# Binder variants against holo-[acyl-carrier-protein] synthase

The target was holo-[acyl-carrier-protein] synthase.

Target sequence: MSVVAVGLDFVDVGRVERMLERHGDRILRRLLTADERFYCQGMAVPARHVAARIAAKEATYKALSQGGSDRVVWWSHVEVVRDSRGRPGLRLYDRAQASAAKLGITQCLVSLTHSDTQAAAIVILLNA

Starting minibinder sequence: GTERAERLASQLNRALLEFQRAKRAGDERGAERALARFRELYREASRARRESTDPEERDALENVIVLAMVRAYQDEPEFNAFLDGQ

Backbone model:
Amino acid sequence: MSVVAVGLDFVDVGRVERMLERHGDRILRRLLTADERFYCQGMAVPARHVAARIAAKEATYKALSQGGSDRVVWWSHVEVVRDSRGRPGLRLYDRAQASAAKLGITQCLVSLTHSDTQAAAIVILLNA
Amino acid sequence: GTERAERLASQLNRALLEFQRAKRAGDERGAERALARFRELYREASRARRESTDPEERDALENVIVLAMVRAYQDEPEFNAFLDGQ
């Protein structure tokens, strides 16, 4: 098992708040899965959790590009999921799944964090 | 098809990267050119979505527009004013 690629992204929470106030319905429906929207909207400060999902999706895009993918991947093709203990994971669909398969990726790891002002995600793509 | 949408997505992302690079280098004229290019591409994508009769293309173009919006919103106030007017 070897690391194929790594992606990292930071997202400004305040800018996400402003964006959601102006454009939120359009953005959330297109960029987040239904489960992601439900999870974020249940949080005390949804913008922090939306920012973390944006960071994870961007980190995934960067990692796929580093690994050699040249196809456009939509953010709805990358989902932040939670396991039974609440730990975050990634699930890839459609073009993201196809791109990962072409690169021989068999496992995706994600770590998320946020403060009042920033969210960050690191994504590690692994082969068998 | 989604080929036009994919091309526009790549062009929009490249314009954003060019803007970021120009800003970091203090290249004001380069930043202005990249911003102008982004605005042109964003309007092109919006027009294409509005005019397309192919449901698959319209859906892909909406993805392009929203993705470009979210990425640009994270960068600079100049993008925010433009995007809020769209």

All structures and binding outcomes were predicted computationally, and none was measured.

## Trial 1: Val70Leu/Asp75Lys

The starting binder was altered by Val70Leu/Asp75Lys, both in helix 3, and its predicted grip on the target tightened. Binder Leu70 stayed against target Met19, Ile54 and Trp75 but exchanged Ile27 for Leu31. Binder Lys75 formed a salt bridge with target Asp9 and a hydrogen bond to the Phe10 backbone, although it lay near target Lys62. The new charge pair plausibly helped, but neither mutation was tested alone. This variant became the incumbent.

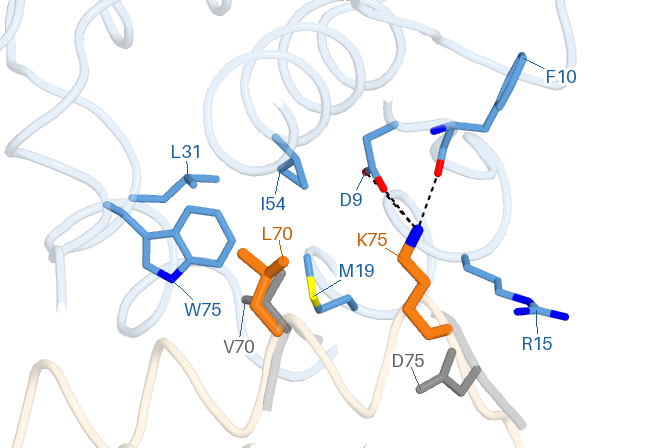
Val70Leu/Asp75Lys with target Asp9, Phe10, Met19, Leu31, Ile54 and Trp75, showing old side chains in gray, new ones in orange and target residues in blue. The close-ups each come from a single predicted structure, whose polar contacts are dashed; some don't hold up in repeat predictions, and the text doesn't count them.

## Trial 2: Gln74Lys/Asn80Asp

With Gln74Lys/Asn80Asp, the binder's modelled hold loosened. Binder Lys74 paired with target Asp9 and Glu58, and binder Asp80, in helix 4, with target Arg15 and Arg18. However, the backbone hydrogen bond from position 74 to target Arg15 disappeared, and binder Arg71 lost contact with target Trp75. Given the complementary new charges, the contacts did not readily explain the decline. The incumbent was kept.

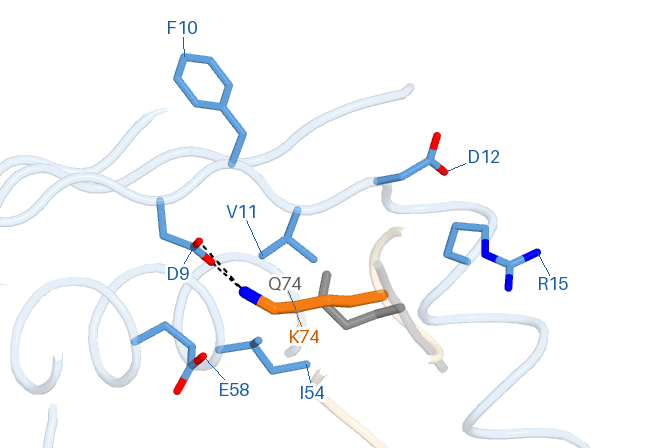
Gln74Lys with target Asp9, Val11, Arg15 and Glu58.

## Trial 3: Asp59Glu/Ile65Gln/Arg71Ala

Introduced into the incumbent, Asp59Glu/Ile65Gln/Arg71Ala produced a loss in predicted binding. Within helix 3, Glu59 preserved the salt bridge to target Arg30, and Ile65 had only grazed target Arg26. Binder Arg71 had paired with target Glu58 and rested against Tyr61 and Trp75, all of which alanine gave up. That truncation was the likeliest cause, and the variant was dropped.

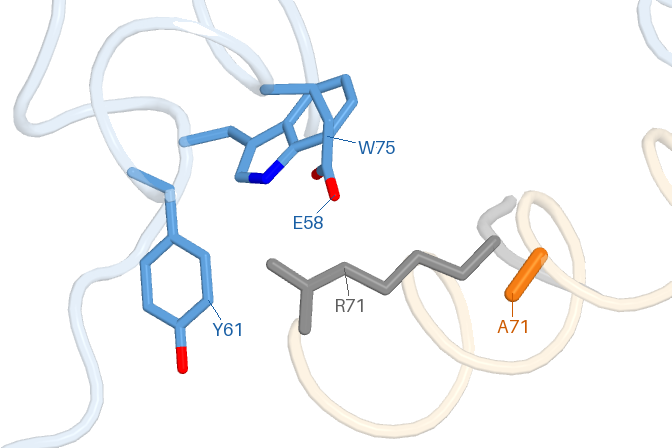
Arg71Ala with target Glu58, Tyr61 and Trp75.

## Trial 4: Leu70Val/Gln74Lys/Asn80Asp

After Leu70Val/Gln74Lys/Asn80Asp, the binder was expected to bind more tightly. Binder Lys74 again bridged target Asp9 and Glu58, while binder Lys75 lost its pairing with that aspartate. Binder Asp80 engaged target Arg15 and Arg18, and the restored Val70 regained target Ile27.

Only position 70 distinguished this variant from that of trial 2, so valine was preferred to leucine in this background. The smaller side chain may have let helix 3 settle better alongside the new salt bridges. This variant became the incumbent, with Lys75 carried forward.

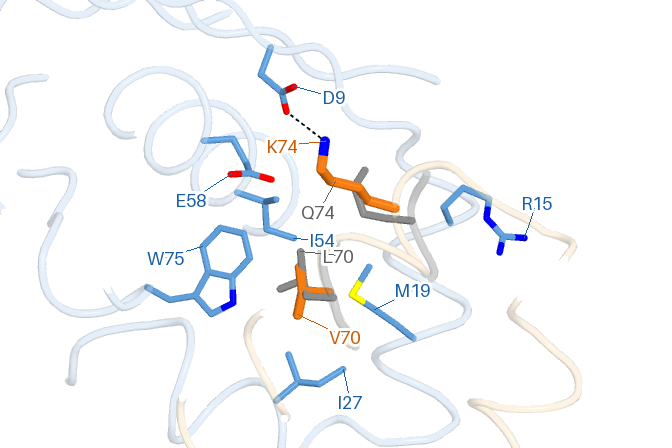
Leu70Val/Gln74Lys with target Asp9, Met19, Ile27, Ile54, Glu58 and Trp75.

## Trial 5: Glu62Gln/Arg71Phe

The incumbent was altered by Glu62Gln/Arg71Phe, which greatly loosened its computed grip. Neutral Gln62 still touched target Arg30 but lacked glutamate's salt bridge to Arg26. Binder Phe71 retained target Trp75 while losing Glu58 and Tyr61. Removing charge pairs from separate parts of helix 3 probably cost more than an aromatic contact could repay. Neither mutation was kept.

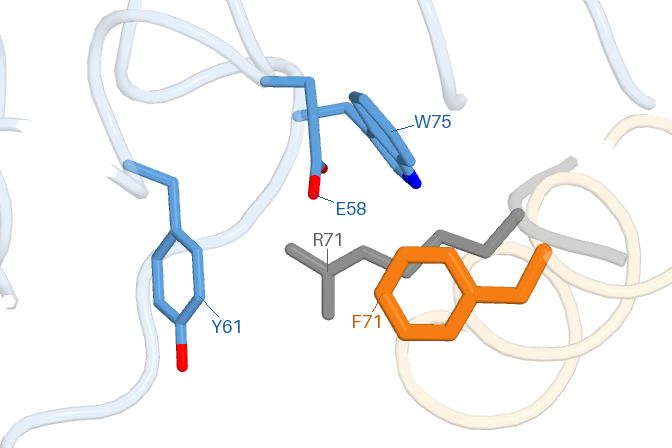
Arg71Phe with target Glu58, Tyr61 and Trp75.

## Trial 6: Tyr73Ser/Glu76Val

With Tyr73Ser/Glu76Val, the predicted hold weakened sharply. Binder Tyr73, in helix 3, had lain against target Arg18, Met19 and His23 and hydrogen-bonded to the histidine. Serine kept only the backbone hydrogen bond to target Arg15. Binder loop position 76 was marginal to the interface before and after, which pointed to the missing ring as the main cost. The incumbent stood.

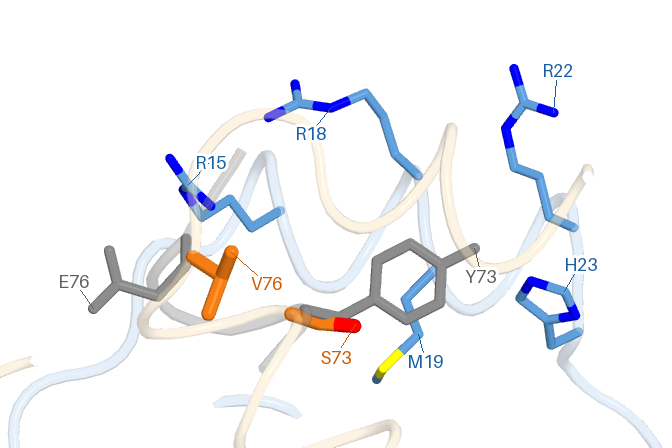
Tyr73Ser/Glu76Val with target Arg15, Arg18, Met19 and His23.

## Trial 7: Ser10Tyr/Asp84Gly

Placed in the incumbent, Ser10Tyr/Asp84Gly reduced modelled binding. Position 10, in helix 1, merely brushed target Val72 with either side chain. In helix 4, Gly84 forfeited aspartate's salt bridges to target Arg18 and Arg22, the more probable source of the loss. Glycine also tends to destabilize helices. The variant was set aside.

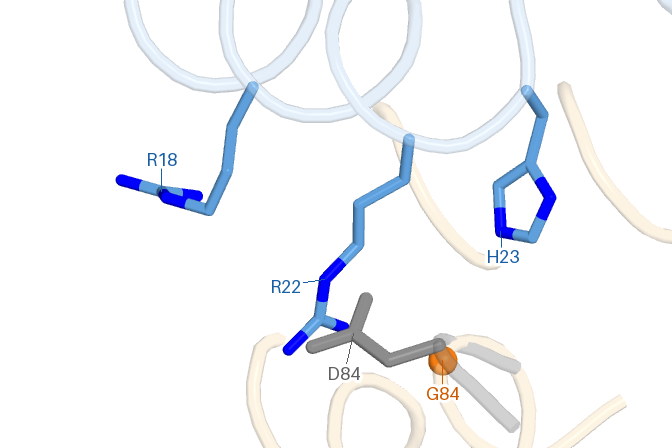
Asp84Gly with target Arg18, Arg22 and His23.

## Trial 8: Tyr42Asn/Arg71Pro

After Tyr42Asn/Arg71Pro, the binder was predicted to bind far more loosely. Tyr42, in helix 2, had made only glancing contact with target Arg26. Binder Pro71 lost arginine's contacts with target Glu58, Tyr61 and Trp75, and neighboring Val70 lost target Met19 and Ile27. Lacking a backbone amide hydrogen, proline may also have distorted helix 3. Both mutations were discarded.

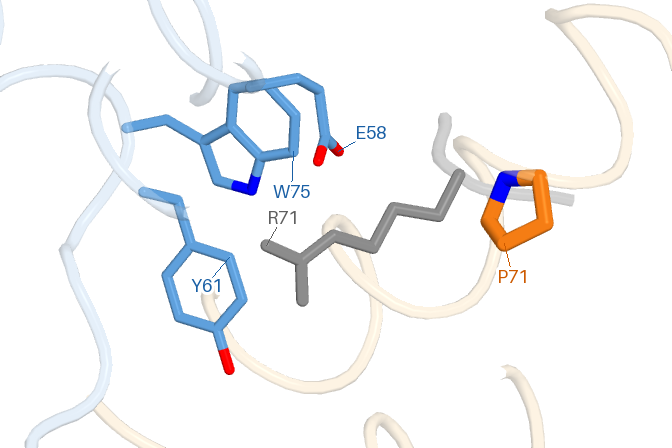
Arg71Pro with target Glu58, Tyr61 and Trp75.

## Trial 9: Val70Arg/Lys74Gly/Asp80Asn

The incumbent received Val70Arg/Lys74Gly/Asp80Asn, and its modelled grip slackened greatly. Binder Arg70 reached target Asp9 but brought a charged side chain among hydrophobic Met19, Leu31, Ile54 and Trp75. Binder Gly74 lost the salt bridges to target Asp9 and Glu58, and Asn80 those to target Arg15 and Arg18. Any of these changes could have contributed, and none was retained.

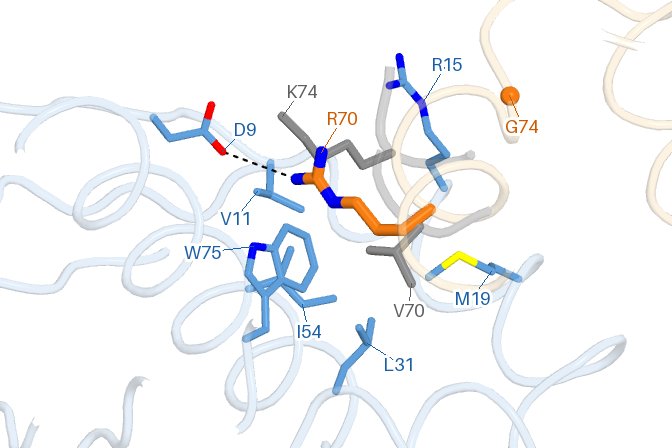
Val70Arg/Lys74Gly with target Asp9, Met19, Leu31, Ile54 and Trp75.

## Trial 10: Glu6Tyr/Val70Tyr

With Glu6Tyr/Val70Tyr, the computed hold became much looser. In helix 1, Tyr6 gained a hydrogen bond to target Trp74 but surrendered glutamate's salt bridges to target Arg71 and Arg95. Binder Tyr70 remained in the hydrophobic patch without touching target Ile27. Lost charge pairing, excess bulk at position 70, or both could have been responsible. The incumbent was unchanged.

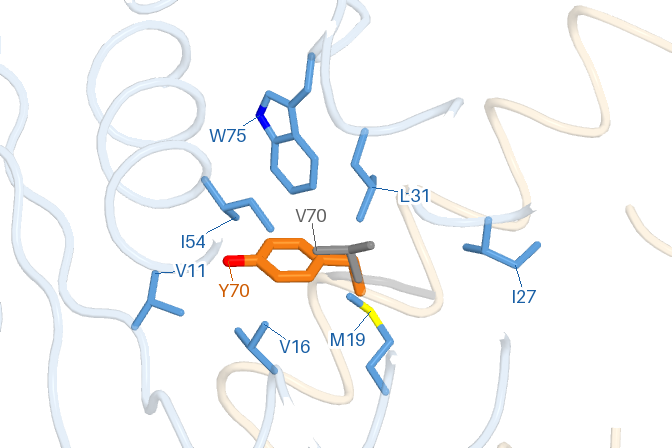
Val70Tyr with target Met19, Ile27, Ile54 and Trp75.

## Trial 11: Leu67Trp/Lys74Tyr

Introduced into helix 3 of the incumbent, Leu67Trp/Lys74Tyr produced little net change in predicted binding. Binder Trp67 kept target Trp74 and Trp75, adding Val72 and a hydrogen bond to the Val73 backbone. Binder Tyr74 traded lysine's salt bridges for a hydrogen bond to target Asp9 and contact with Ile54, while binder Lys75 paired with that aspartate again. Gains and losses appeared to balance, and the incumbent stayed.

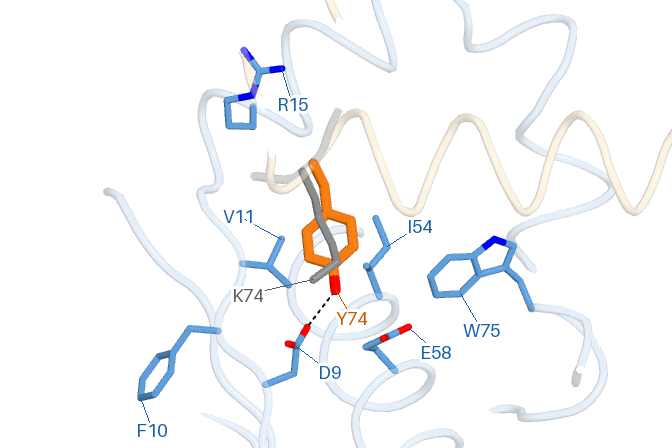
Lys74Tyr with target Asp9, Val11, Ile54 and Glu58.

## Trial 12: Glu6Arg/Ile65Val

After Glu6Arg/Ile65Val, the binder was expected to bind much more weakly. Binder Arg6 lost the salt bridges to target Arg71 and Arg95 and set a positive charge beside the latter. Binder position 65 still only skimmed target Arg26, so the switch from attraction to repulsion was the likelier explanation. The variant was rejected.

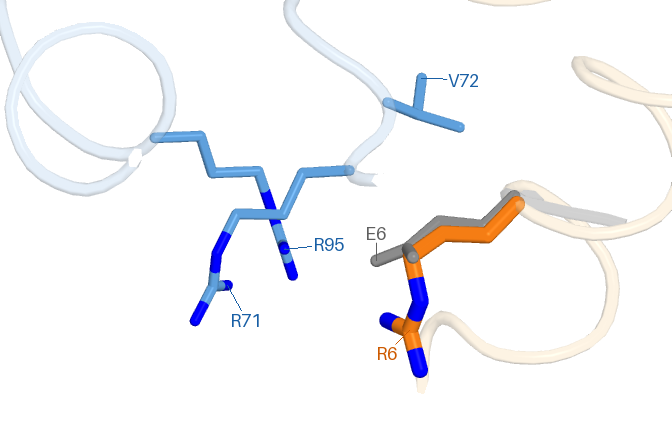
Glu6Arg with target Arg71, Val72 and Arg95.

## Trial 13: Asn63Tyr/Tyr73Thr

Helix 3 was altered by Asn63Tyr/Tyr73Thr, and the predicted grip loosened severely. Binder Tyr63 replaced asparagine's hydrogen bond to target Arg30 with bonds to the backbone of target Trp75 and Ser76. Binder Thr73, like serine earlier, lost target Arg18, Met19 and His23. The new contacts apparently could not compensate for that ring, although Tyr63 may have carried its own cost. The incumbent remained.

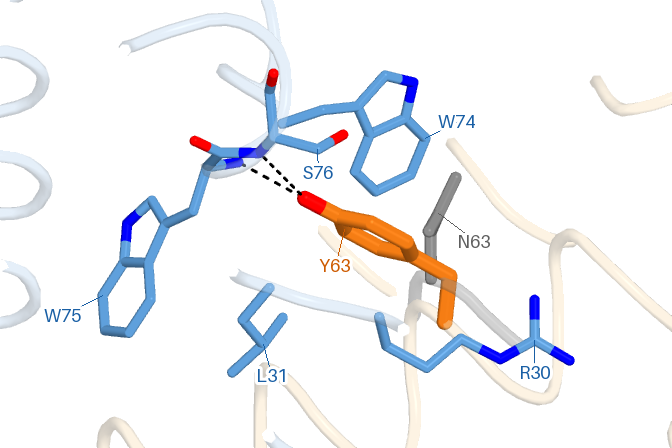
Asn63Tyr with target Arg30, Leu31, Trp74, Trp75 and Ser76.

## Trial 14: Asn63Met/Val64Phe/Leu67Ile

With Asn63Met/Val64Phe/Leu67Ile, the modelled hold was essentially unchanged. Binder Met63 lost the hydrogen bond to target Arg30 but reached Ser76. Binder Phe64 spread across target Val72, Val73 and Trp74, while binder Ile67 kept only target Trp75. This stretch of helix 3 seemed to tolerate a different hydrophobic arrangement, but the mutations were not carried forward.

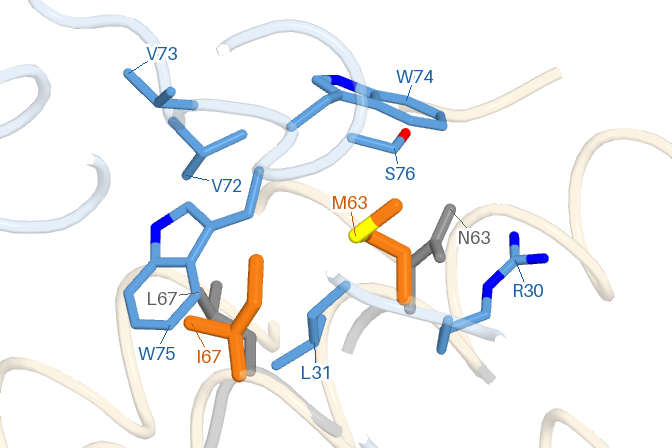
Asn63Met/Leu67Ile with target Arg30, Trp74, Trp75 and Ser76.

## Trial 15: Glu6Asp/Ala60Tyr/Val66Trp

Added to the incumbent, Glu6Asp/Ala60Tyr/Val66Trp lowered computed binding. The shorter binder Asp6 paired with target Arg95 but no longer with target Arg71. In helix 3, Tyr60 leaned on target Trp74 and Trp66 reached target His23 and Arg26, while binder Met69 lost target Ile27 and binder Tyr73 its hydrogen bond to target His23. Crowding or the shortened acid may have outweighed the added surface. The incumbent was kept.

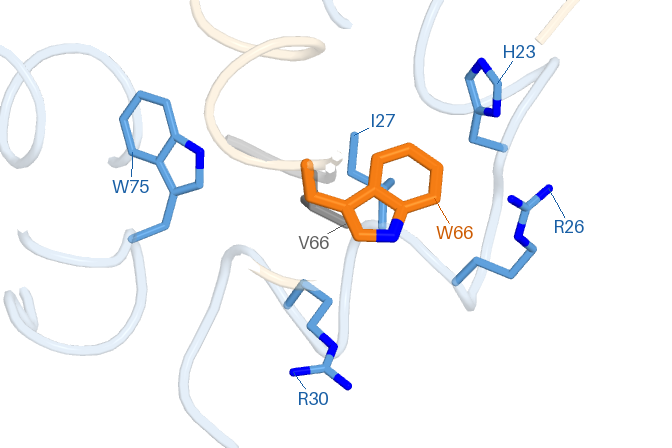
Val66Trp with target His23, Arg26, Ile27, Arg30 and Trp75.

## Trial 16: Arg37Gly/Asp59Arg/Tyr73Arg

After Arg37Gly/Asp59Arg/Tyr73Arg, far looser binding was predicted. Binder Arg59 lost the salt bridge to target Arg30. Binder Arg73 kept target Met19 but lost Arg18 and His23 and sat near positively charged Arg22. Both new arginines seemed poorly suited to this basic surface. Position 37 made no lasting target contact, though glycine could have weakened helix 2. The variant was dropped.

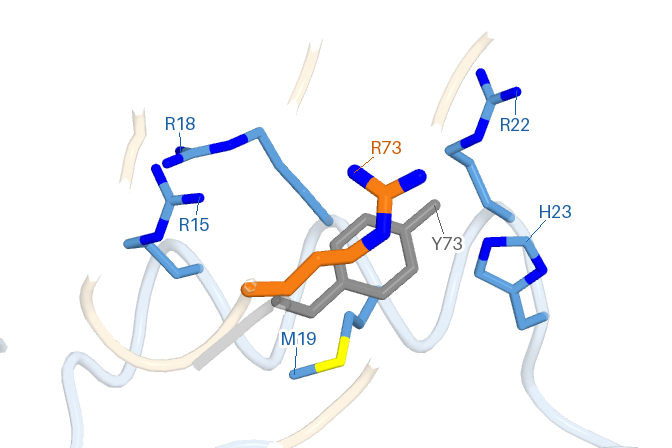
Tyr73Arg with target Arg15, Arg18, Met19, Arg22 and His23.

## Trial 17: Glu62Trp/Asn63Ile/Val64Ser

The incumbent was modified by Glu62Trp/Asn63Ile/Val64Ser, leaving its modelled grip much weaker. Binder Trp62 lay against target Arg26 and Arg30 but could not form a salt bridge. Binder Ile63 lost the hydrogen bond to target Arg30, and the small, polar Ser64 scarcely reached target Trp74. Polar and hydrophobic losses probably added together. None of the mutations was kept.

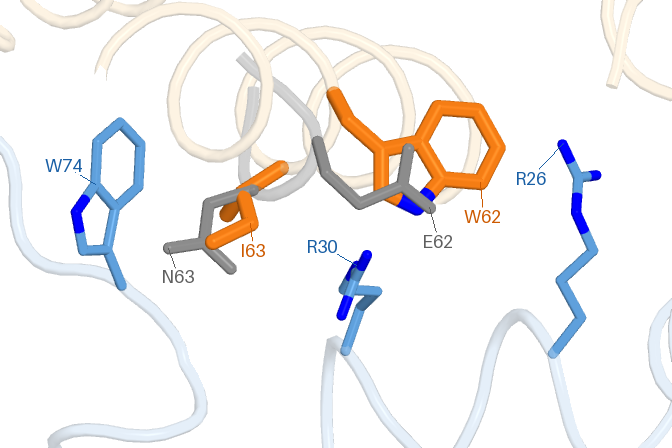
Glu62Trp/Asn63Ile with target Arg26, Arg30 and Trp74.

## Trial 18: Tyr42Trp/Asp59Lys

With Tyr42Trp/Asp59Lys, the predicted hold loosened. Binder Trp42 made no persistent target contact. Binder Lys59 lost the salt bridge to target Arg30, and binder Asn63 lost its hydrogen bond to the same arginine. Because Tyr42 had been peripheral, the charge reversal was the more plausible cause. The incumbent stood.

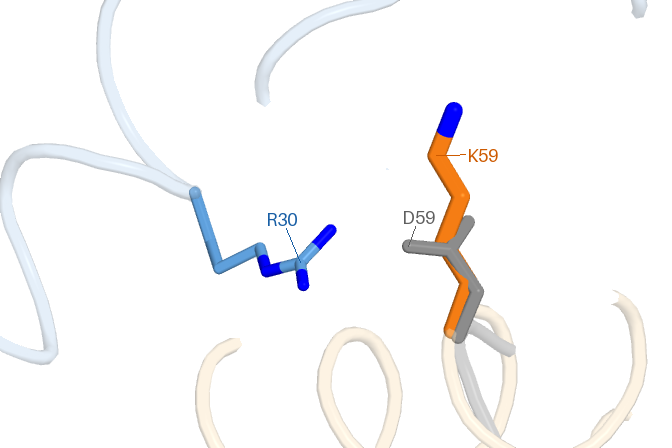
Asp59Lys with target Arg30.

## Final design: Gln74Lys/Asp75Lys/Asn80Asp

The best design was that of trial 4, which differed from the start by Gln74Lys/Asp75Lys/Asn80Asp. Its predicted binding was far better than the starting binder's, and its interface was modelled with confidence.

Final sequence: GTERAERLASQLNRALLEFQRAKRAGDERGAERALARFRELYREASRARRESTDPEERDALENVIVLAMVRAYKKEPEFDAFLDGQ

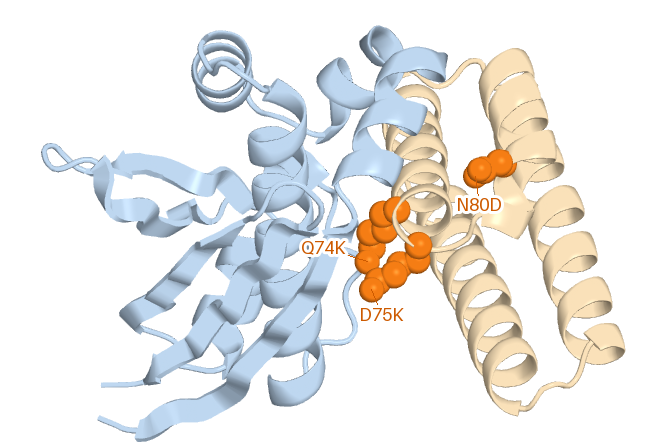
The final complex, with the target in pale blue, the binder in pale orange and side chains that differ from the start as orange spheres.

## What the predictions favored

The predictions favored a hydrophobic face on binder helix 3, bordered by complementary charges, although most preferences were inferred from combined mutations. At its center, compact Val70 suited target Met19, Ile27, Ile54 and Trp75, and aromatic Tyr73 covered target Arg18, Met19 and His23. Binder positions 63, 64 and 67 accepted some hydrophobic alternatives without net gain.

Basic side chains were favored toward the target's acids: binder Arg71 against target Glu58, and binder Lys74, when accompanied by Val70, against target Asp9 and Glu58. Tyrosine was tolerated at binder position 74 in a variant where Lys75 took over the pairing with target Asp9. Acids were favored toward the target's arginines: binder Glu6 for target Arg71 and Arg95, binder Asp59 and Glu62 for target Arg30 and Arg26, and binder Asp80 and Asp84 for target Arg15, Arg18 and Arg22.

The predictions argued against neutralizing or reversing those acids, replacing binder Arg71 or Tyr73, and placing bulky or charged residues at binder position 70.